Designing a minibinder for a MarR transcription regulator

Our target is a MarR DNA-binding transcription regulator from Lactobacillaceae. Its site combines an exposed hydrophobic patch with acidic side chains and a stretch of accessible backbone near the C terminus.

Here is the target: MDKKIEILRFLIKSCERESLYVFNNLLKDLELTSNQVEAITILNSYGAMSVKELGNLLICEKKSPSRLVQSLIKKKLLIKKVDKTDKRVSLIELTAQGKKLIPEINAANEKFNRIIEKKIHNSNQVDELIDILQEYLGGTDSLSKIHRRYDIDK

And here is the starting binder, 68 residues long: MSEAAIAGLSPAQREEVRHLQRKLAHLKAWLRSVEAKASPGNEEDAEEIRRLRRRIKDVREEIREILQ

Modelled complex:
């Protein structure tokens, strides 16, 4: 029935929109967007990398990792350095100021996860939903990025 | 890394080693993903693999330097 698929499409869109609203409110005192937080978190987890490499790991940034990085450099949270093995390649990394934000970012993520956990508290239902959404995203670049970051086969 | 190996470190050194171990795990997962999708003979894929292996080696060196 086409009605059920239409309902599913709007539920997925609404989940993204409402989740972004909640998370941005948790981040407002940090003056960071959710996309900026994702970039900071990746660089903390993986270390210095090129802008292209960051773009290959970013899930939520849809337009330009370069503009996202520039905004963070302007805030003095990221800095560019030259790759020692190929001096034509620029790497980006967290500054000391950027690293100081990690505990507050982690706290915001924990609060966000608690909000979702209260809504979907059955772990079997969460596992089933993950399986369904992975099937839905099959063959997409987005699913490849998720698998790369979370090593789902473990 | 065992709890015994890090027990002799200061609290700051212990936190740094645990952070580096998590970074190493992230880099290894990234490398596995790239290796699984790499096309034989593709130079761009080969360069990506070499970069990731170098970064992994560097993190292992950082850990070793703290543990010396």
């Amino acid at each position: 029935m086409d009605k059920k698929i239409e309902i599913l499409r709007f539920l997925i869109k609404s989940c993204e929109r409402e989740s972004l609203y909640v998370f941005n409110n948790l981040l407002k005192d940090l003056e960071l967007t959710s996309n900026q937080v994702e970039a900071i978190t990746i660089l903390n987890s993986y270390g210095a990398m090129s802008v292209k490499e960051l773009g290959n790991l970013l899930i939520c940034e849809k337009k330009s990792p370069s503009r996202l990085v520039q905004s963070l450099i302007k805030k003095k949270l990221l800095i560019k350095k030259v790759d020692k093995t190929d001096k034509r390649v620029s790497l980006i990394e967290l500054t000391a100021q950027g690293k100081k934000l990690i505990p507050e970012i982690n706290a915001a993520n924990e609060k966000f996860n608690r909000i979702i956990e209260k809504k979907i508290h059955n772990s079997n239902q969460v596992d089933e939903l993950i399986d369904i959404l992975q099937e839905y995203l099959g063959g997409t670049d987005s699913l490849s990025k998720i698998h790369r970051r979370y090593d789902i086969d473990k | 890394m065992s709890e015994a190996a890090i027990a002799g470190l200061s609290p700051a050194q212990r936190e740094e080693v645990r952070h580096l171990q998590r970074k190493l795990a992230h880099l290894k997962a990234w490398l596995r993903s790239v290796e699984a999708k790499a096309s034989p003979g593709n130079e761009e894929d080969a360069e990506e693999i070499r970069r990731l292996r170098r970064r992994i080696k560097d993190v292992r060196e950082e850990i070793r330097e703290i543990l010396q």

The binder's second helix lies across target Tyr46, Met49, Leu57 and Arg148, while its third faces target Lys52, Glu53 and Asp83. Each variant makes substitutions in the best binder so far, which we call the working design. All the structures and binding outcomes are computational predictions, and none has been measured.

1. We begin in the second helix with p.Lys23Met + p.His26Ser. The lysine rests against target Tyr46 and Gly47, the histidine against Ser45 and Tyr46. The variant comes out behind in the prediction. Binder Met23 adds contact with target Ser45, while Ser26 keeps only Tyr46. Losing either the charge or the ring may be responsible.

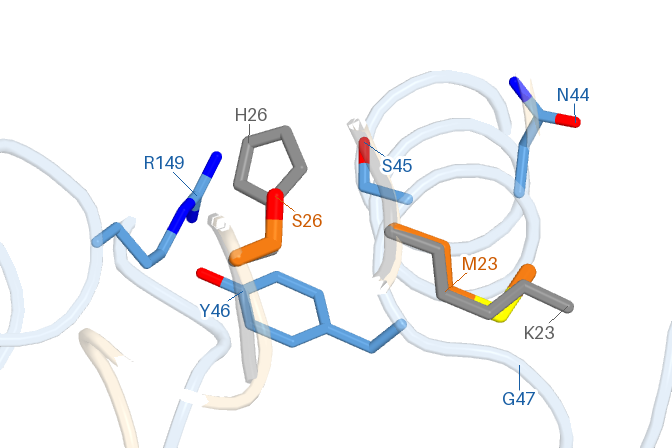
Binder p.Lys23Met + p.His26Ser, with old side chains in gray, new ones in orange, and target residues including Ser45, Tyr46 and Gly47 in blue. Throughout, dashed lines are the polar contacts of just the one model drawn; the text goes by what most predictions agree on, which may be fewer bonds.

2. Next is p.Trp30Met + p.Lys37Asn. The tryptophan, also in the second helix, sits among target Tyr46, Met49, Glu53, Leu57 and Arg148, and the lysine hydrogen-bonds to target Ser144. We get a large predicted loss, and the binder cannot be placed reliably. A flexible methionine may be a poor replacement for the broad indole ring, though the asparagine could contribute.

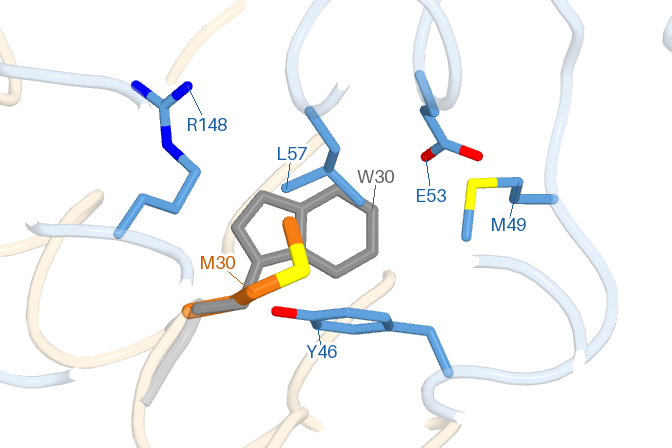
Binder p.Trp30Met, overlaid on the earlier pose, among target Tyr46, Met49, Leu57 and Arg148.

3. Now take p.Ala29Arg, at a second-helix alanine that only grazes target Arg148. This is a predicted gain and becomes the working design. The arginine lies along target Arg148 through Asp151, hydrogen-bonds to the backbone of His147 and Tyr150, and forms a salt bridge with Asp151. It probably helps by engaging polar groups beyond alanine's reach.

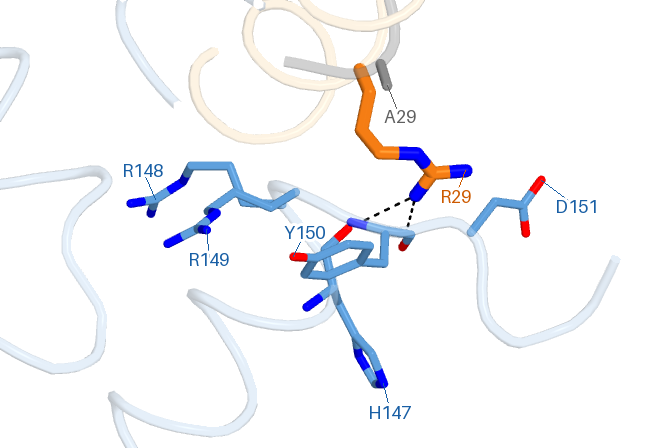
Binder p.Ala29Arg beside target His147 through Asp151.

4. Moving to the third helix, we have p.Glu44Asp + p.Glu48Met. Binder Glu44 now just brushes target Lys52, and binder Glu48 sits near the similarly charged target Glu53. The pair comes out ahead in the prediction, and both are carried forward. The aspartate forms a salt bridge with target Lys52, the methionine settles against target Glu53 and Asn56, and binder Trp30 gains a hydrogen bond to that Asn56. Better charge pairing and reduced repulsion are both plausible reasons.

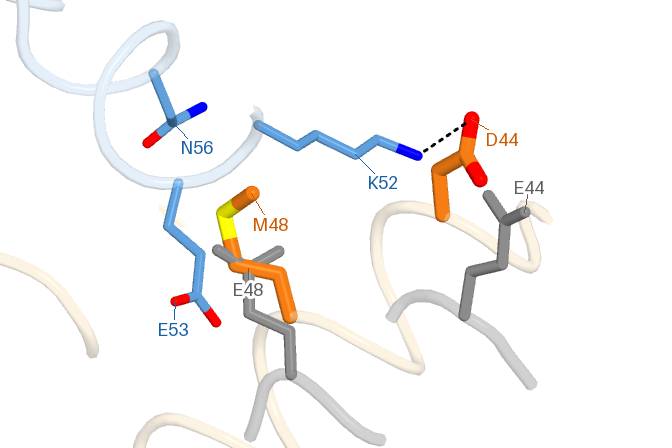
Binder p.Glu44Asp + p.Glu48Met facing target Lys52, Glu53 and Asn56.

5. Consider p.Lys23Val + p.Arg51Lys. The lysine leans on target Tyr46, and the third-helix arginine forms salt bridges with target Glu53 and Asp83. The predicted loss is large. Valine still meets Tyr46, but the new lysine makes neither bridge, and binder Trp30 and Ser33 lose hydrogen bonds. The disturbance seems to spread across the interface, and either substitution could start it.

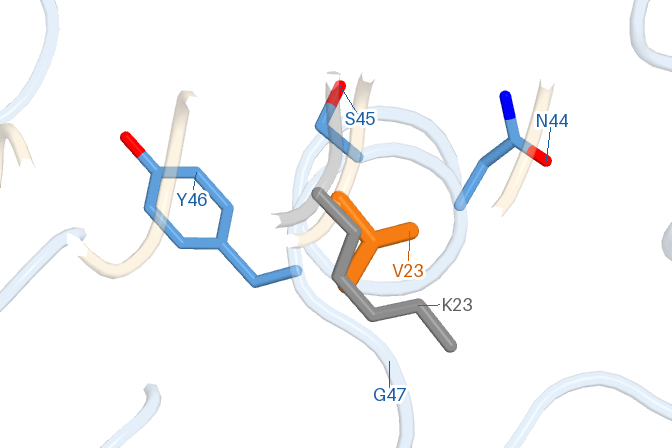
Binder p.Lys23Val near target Asn44 through Gly47.

6. With p.Trp30Phe + p.Arg51Ser, we change the tryptophan on the hydrophobic patch and the arginine linking target Glu53 and Asp83. This one falls behind in the prediction. Phenylalanine preserves much of the packing but loses target Met49 and the hydrogen bond to Asn56, while serine offers only a hydrogen bond to Glu53. The smaller ring, which lacks the indole NH, may account for part of the cost.

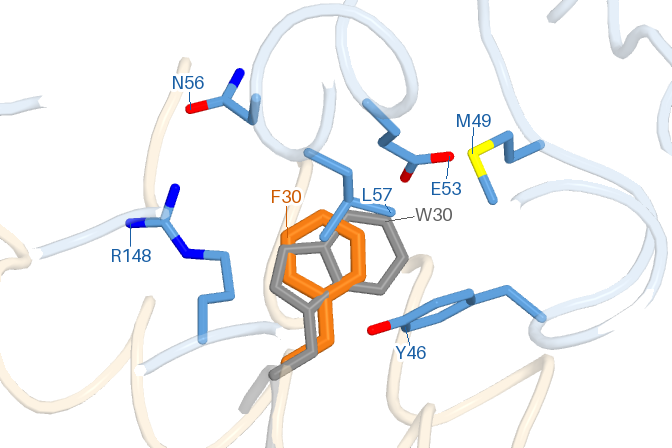
Binder p.Trp30Phe among target Tyr46, Met49, Asn56 and Leu57.

7. What about p.His26Arg + p.Arg29Ala? The histidine touches target Ser45 and Tyr46, and the arginine engages target His147 through Asp151. The result is a predicted loss. Binder Arg26 keeps the histidine's partners, whereas Ala29 scarcely reaches target Arg148, so the alanine is the likelier cause.

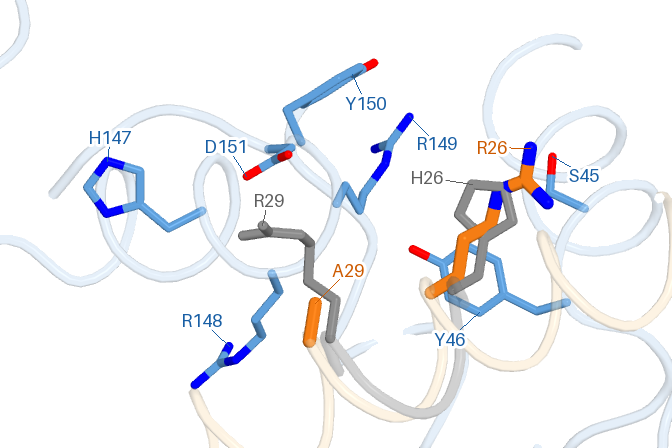
Binder p.His26Arg + p.Arg29Ala with target Ser45, Tyr46 and His147 through Asp151.

8. In p.Arg55Val, we replace a third-helix arginine that pairs with target Glu53 and hydrogen-bonds to the backbone of target Ala48. The variant comes out behind in the prediction. Valine finds no lasting contact, and binder Arg51 takes over the Ala48 bond while giving up target Asp83. Apparently one arginine cannot do the work of two long, positive side chains.

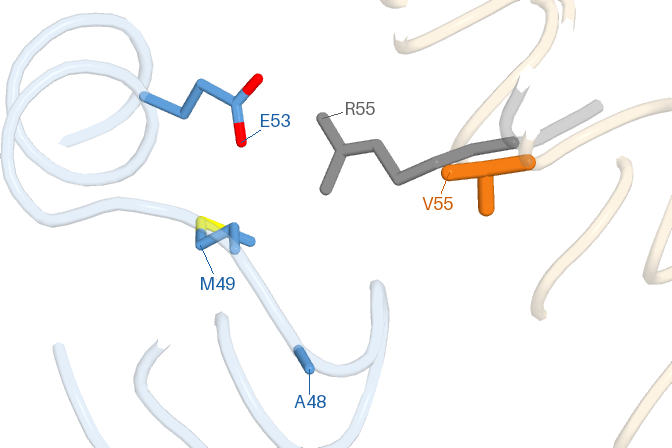
Binder p.Arg55Val opposite target Ala48, Met49 and Glu53.

9. We turn to p.Trp30Lys + p.Met48Ser. The tryptophan covers the hydrophobic patch, and the methionine lies against target Glu53 and Asn56. The prediction puts this variant far behind, with no dependable bound arrangement. Putting a charge on the patch while shortening a nearby side chain probably removes much of the packing.

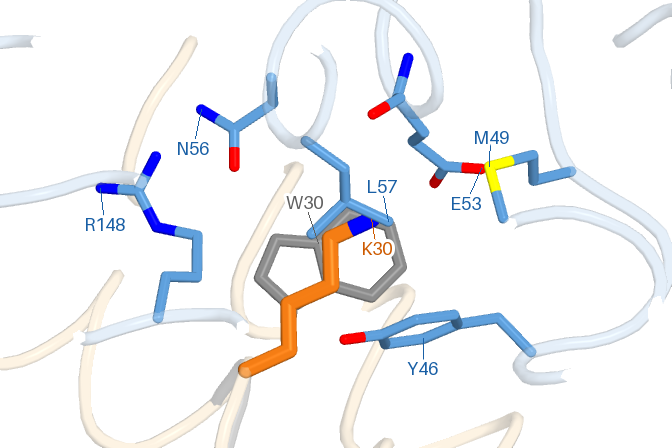
Binder p.Trp30Lys, overlaid on the earlier pose, near target Tyr46, Met49, Glu53 and Leu57.

10. The substitution p.Lys23Tyr changes only the lysine resting on target Tyr46. It brings a large predicted loss. The binder's placement becomes uncertain, so contacts cannot explain the result. Perhaps a rigid ring fits poorly where a slender, flexible chain lies comfortably.

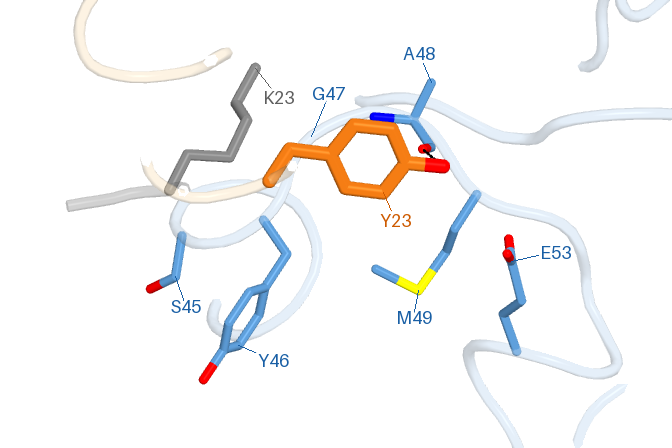
Binder p.Lys23Tyr beside target Ser45 through Met49.

11. Two neighbors change in p.Arg29Trp + p.Trp30Leu: the arginine running along target His147 through Asp151, and the tryptophan on the patch around target Leu57. The variant lands far behind in the prediction, without a convincing docked position. Leucine may cover too little surface, or the new tryptophan may crowd a polar stretch.

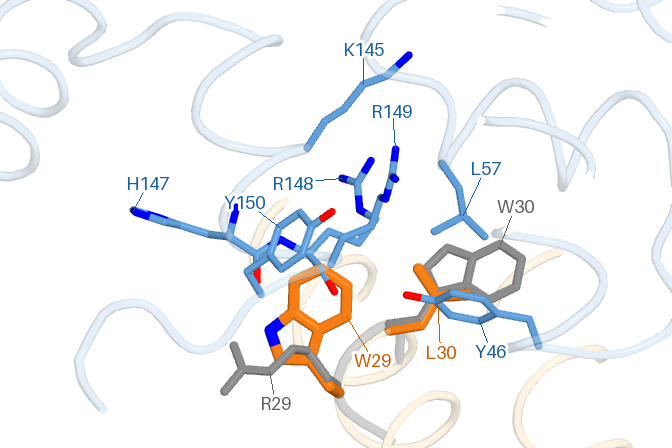
Binder p.Arg29Trp + p.Trp30Leu, overlaid on the earlier pose, with target Tyr46, Leu57 and His147 through Tyr150.

12. Here is p.Arg29Ala on its own, at the arginine that bonds to the target's backbone and Asp151. We see a predicted loss. Only a glancing contact with target Arg148 remains. This mirrors variant 3 and suggests that the alanine is enough to explain variant 7.

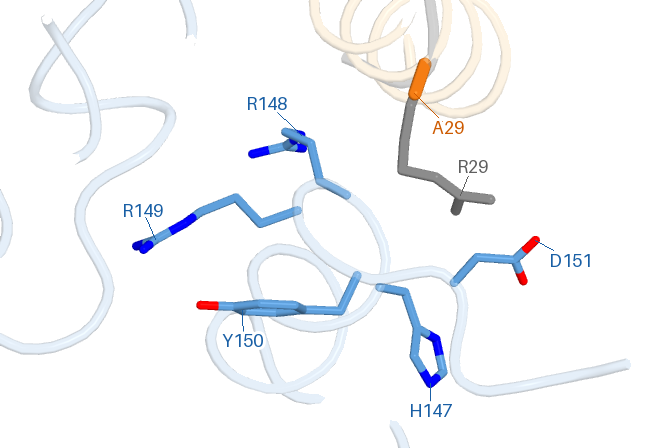
Binder p.Arg29Ala next to target His147 through Asp151.

13. Back on the third helix, we try p.Arg51Met + p.Arg54Gln. The first arginine pairs with target Glu53 and Asp83, and the second touches target Thr85. A large predicted loss follows, and the modelled complex is too uncertain to read. Removing two positive charges may leave this acidic surface poorly matched, especially as methionine's side chain cannot donate a hydrogen bond.

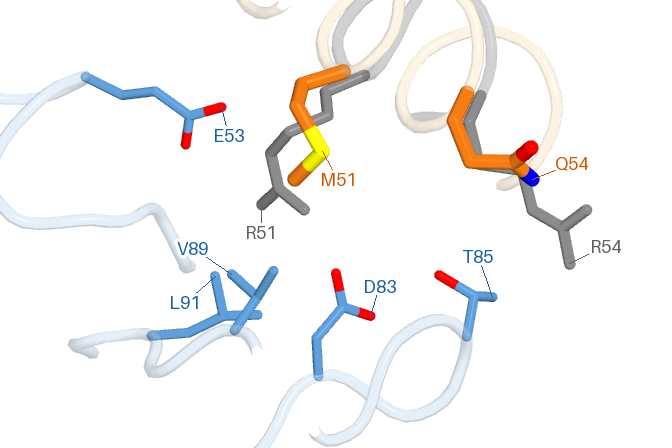
Binder p.Arg51Met + p.Arg54Gln facing target Glu53, Asp83 and Thr85.

14. Now comes p.Trp30Met + p.Arg51Phe, replacing the indole on the hydrophobic patch and the arginine between target Glu53 and Asp83. This comes out far behind in the prediction, and no trustworthy placement emerges. Variant 2 shares the methionine and the outcome, which casts suspicion on it, but a nonpolar ring between carboxylates could also hurt.

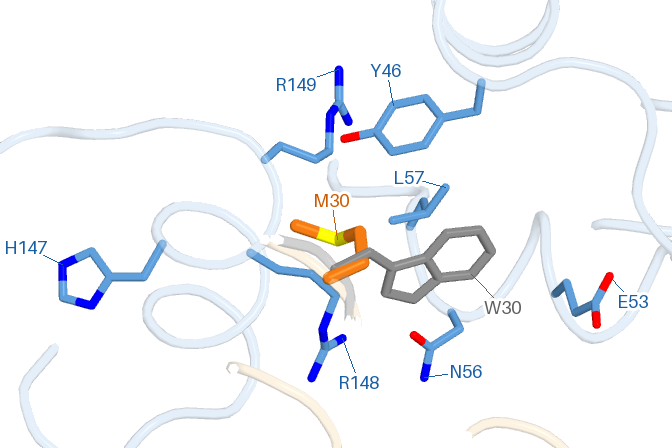
Binder p.Trp30Met, overlaid on the earlier pose, near target Tyr46, Asn56, Leu57 and Arg148.

15. Two lysines change in p.Lys23Arg + p.Lys37Glu. The first rests on target Tyr46, and the second hydrogen-bonds to target Ser144. Together they give a predicted gain, and both enter the working design. Binder Arg23 hydrogen-bonds to the backbone of target Asn44 and Ser45 and lies along Ser45 through Gly47. Binder Glu37 forms a salt bridge with target Arg148. The backbone bonds, the new charge pair or both could supply the benefit.

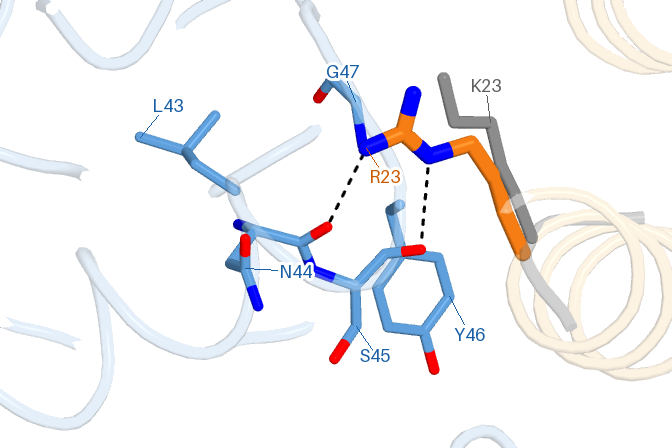
Binder p.Lys23Arg alongside target Leu43 through Gly47.

16. Take p.His19Tyr + p.Arg29Tyr. The second-helix histidine touches target Asn44, and the arginine engages target His147 through Asp151. The pair comes out behind in the prediction. Binder Tyr19 hydrogen-bonds to Asn44, and Tyr29 keeps the arginine's backbone bonds and packing but lacks its salt bridge. Binder Ser33 and Arg55 also lose hydrogen bonds. Ring bulk may matter, but the contacts do not settle the cause.

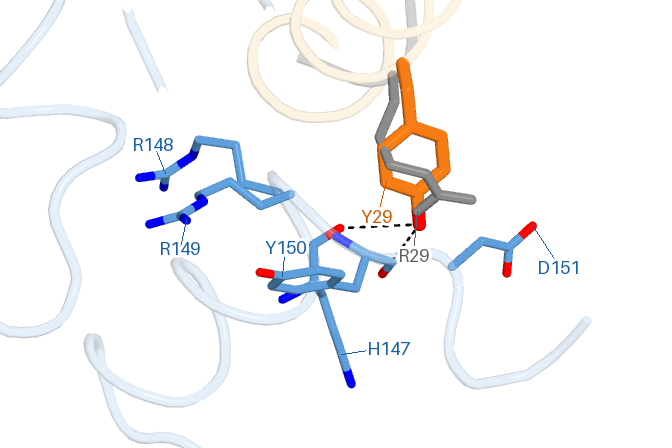
Binder p.Arg29Tyr against target His147 through Asp151.

17. In p.Arg29Asn + p.Arg51Asn, we replace the arginine paired with target Asp151 and the one paired with target Glu53 and Asp83. The prediction is about level, so the working design stays. Binder Asn29 hydrogen-bonds to the backbone of target His147 and Arg148, and Asn51 to target Glu53. Neutral hydrogen-bond donors can apparently stand in here, so lost charge alone is unlikely to explain variant 16.

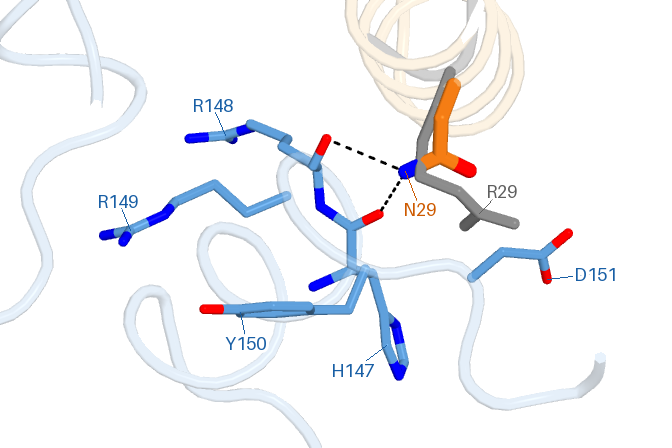
Binder p.Arg29Asn near target His147 through Asp151.

18. Next we have p.Arg29Lys + p.Arg55Lys. These arginines pair with target Asp151 and Glu53 respectively, and both bond to the target's backbone. The prediction is essentially unchanged, and neither substitution is kept. Binder Lys29 retains the salt bridge and packing without the backbone bonds, while Lys55 holds both target Glu53 and the Ala48 backbone. A long, positive side chain seems sufficient at both positions.

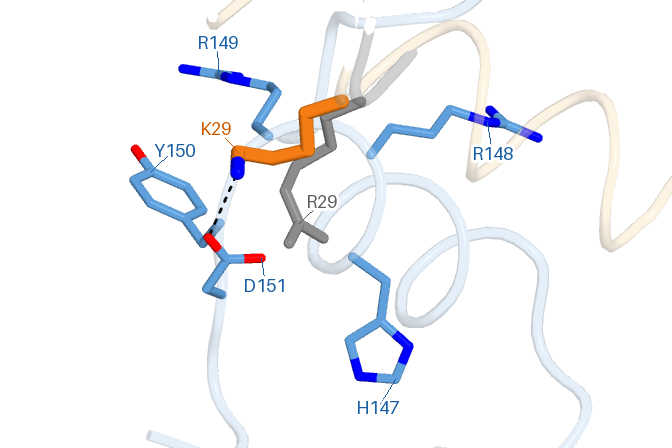
Binder p.Arg29Lys with target His147 through Asp151.

The best design overall is variant 15, far ahead of the start in the prediction and with a confidently modelled interface. It carries p.Lys23Arg + p.Ala29Arg + p.Lys37Glu + p.Glu44Asp + p.Glu48Met.

Its sequence is: MSEAAIAGLSPAQREEVRHLQRRLAHLKRWLRSVEAEASPGNEDDAEMIRRLRRRIKDVREEIREILQ

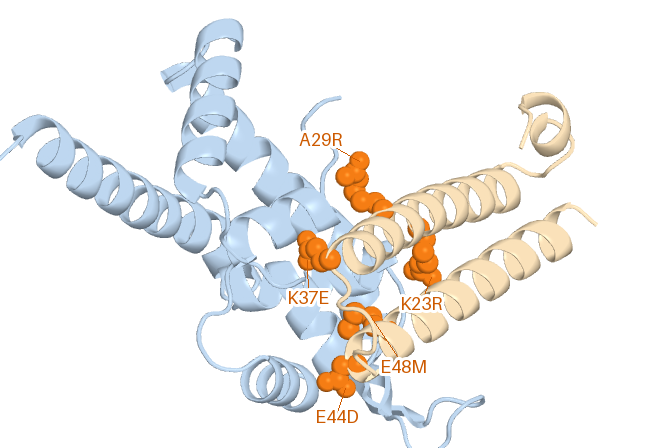
The whole final complex, with the target pale blue, the binder pale orange, and side chains that differ from the start as orange spheres.

So what does this target want? On the binder's second helix, the predictions favor Trp30 over the hydrophobic patch. Every variant replacing it falls behind, although each also carries another substitution. Binder position 29 favors a polar side chain that reaches the target's C-terminal backbone or Asp151: arginine, with lysine and asparagine holding level in paired variants. Binder Arg23 against the backbone near target Ser45 and binder Glu37 opposite target Arg148 are favored as a pair.

On the third helix, the predictions favor binder Asp44 and Met48 together, facing target Lys52 and Glu53. They also favor a long, positive side chain at binder position 55 and a hydrogen-bond donor such as arginine or asparagine at 51. They argue directly against tyrosine at 23, alanine at 29 and valine at 55. More tentatively, they argue against shrinking binder Trp30 or presenting a nonpolar residue at 51 to the target's carboxylates.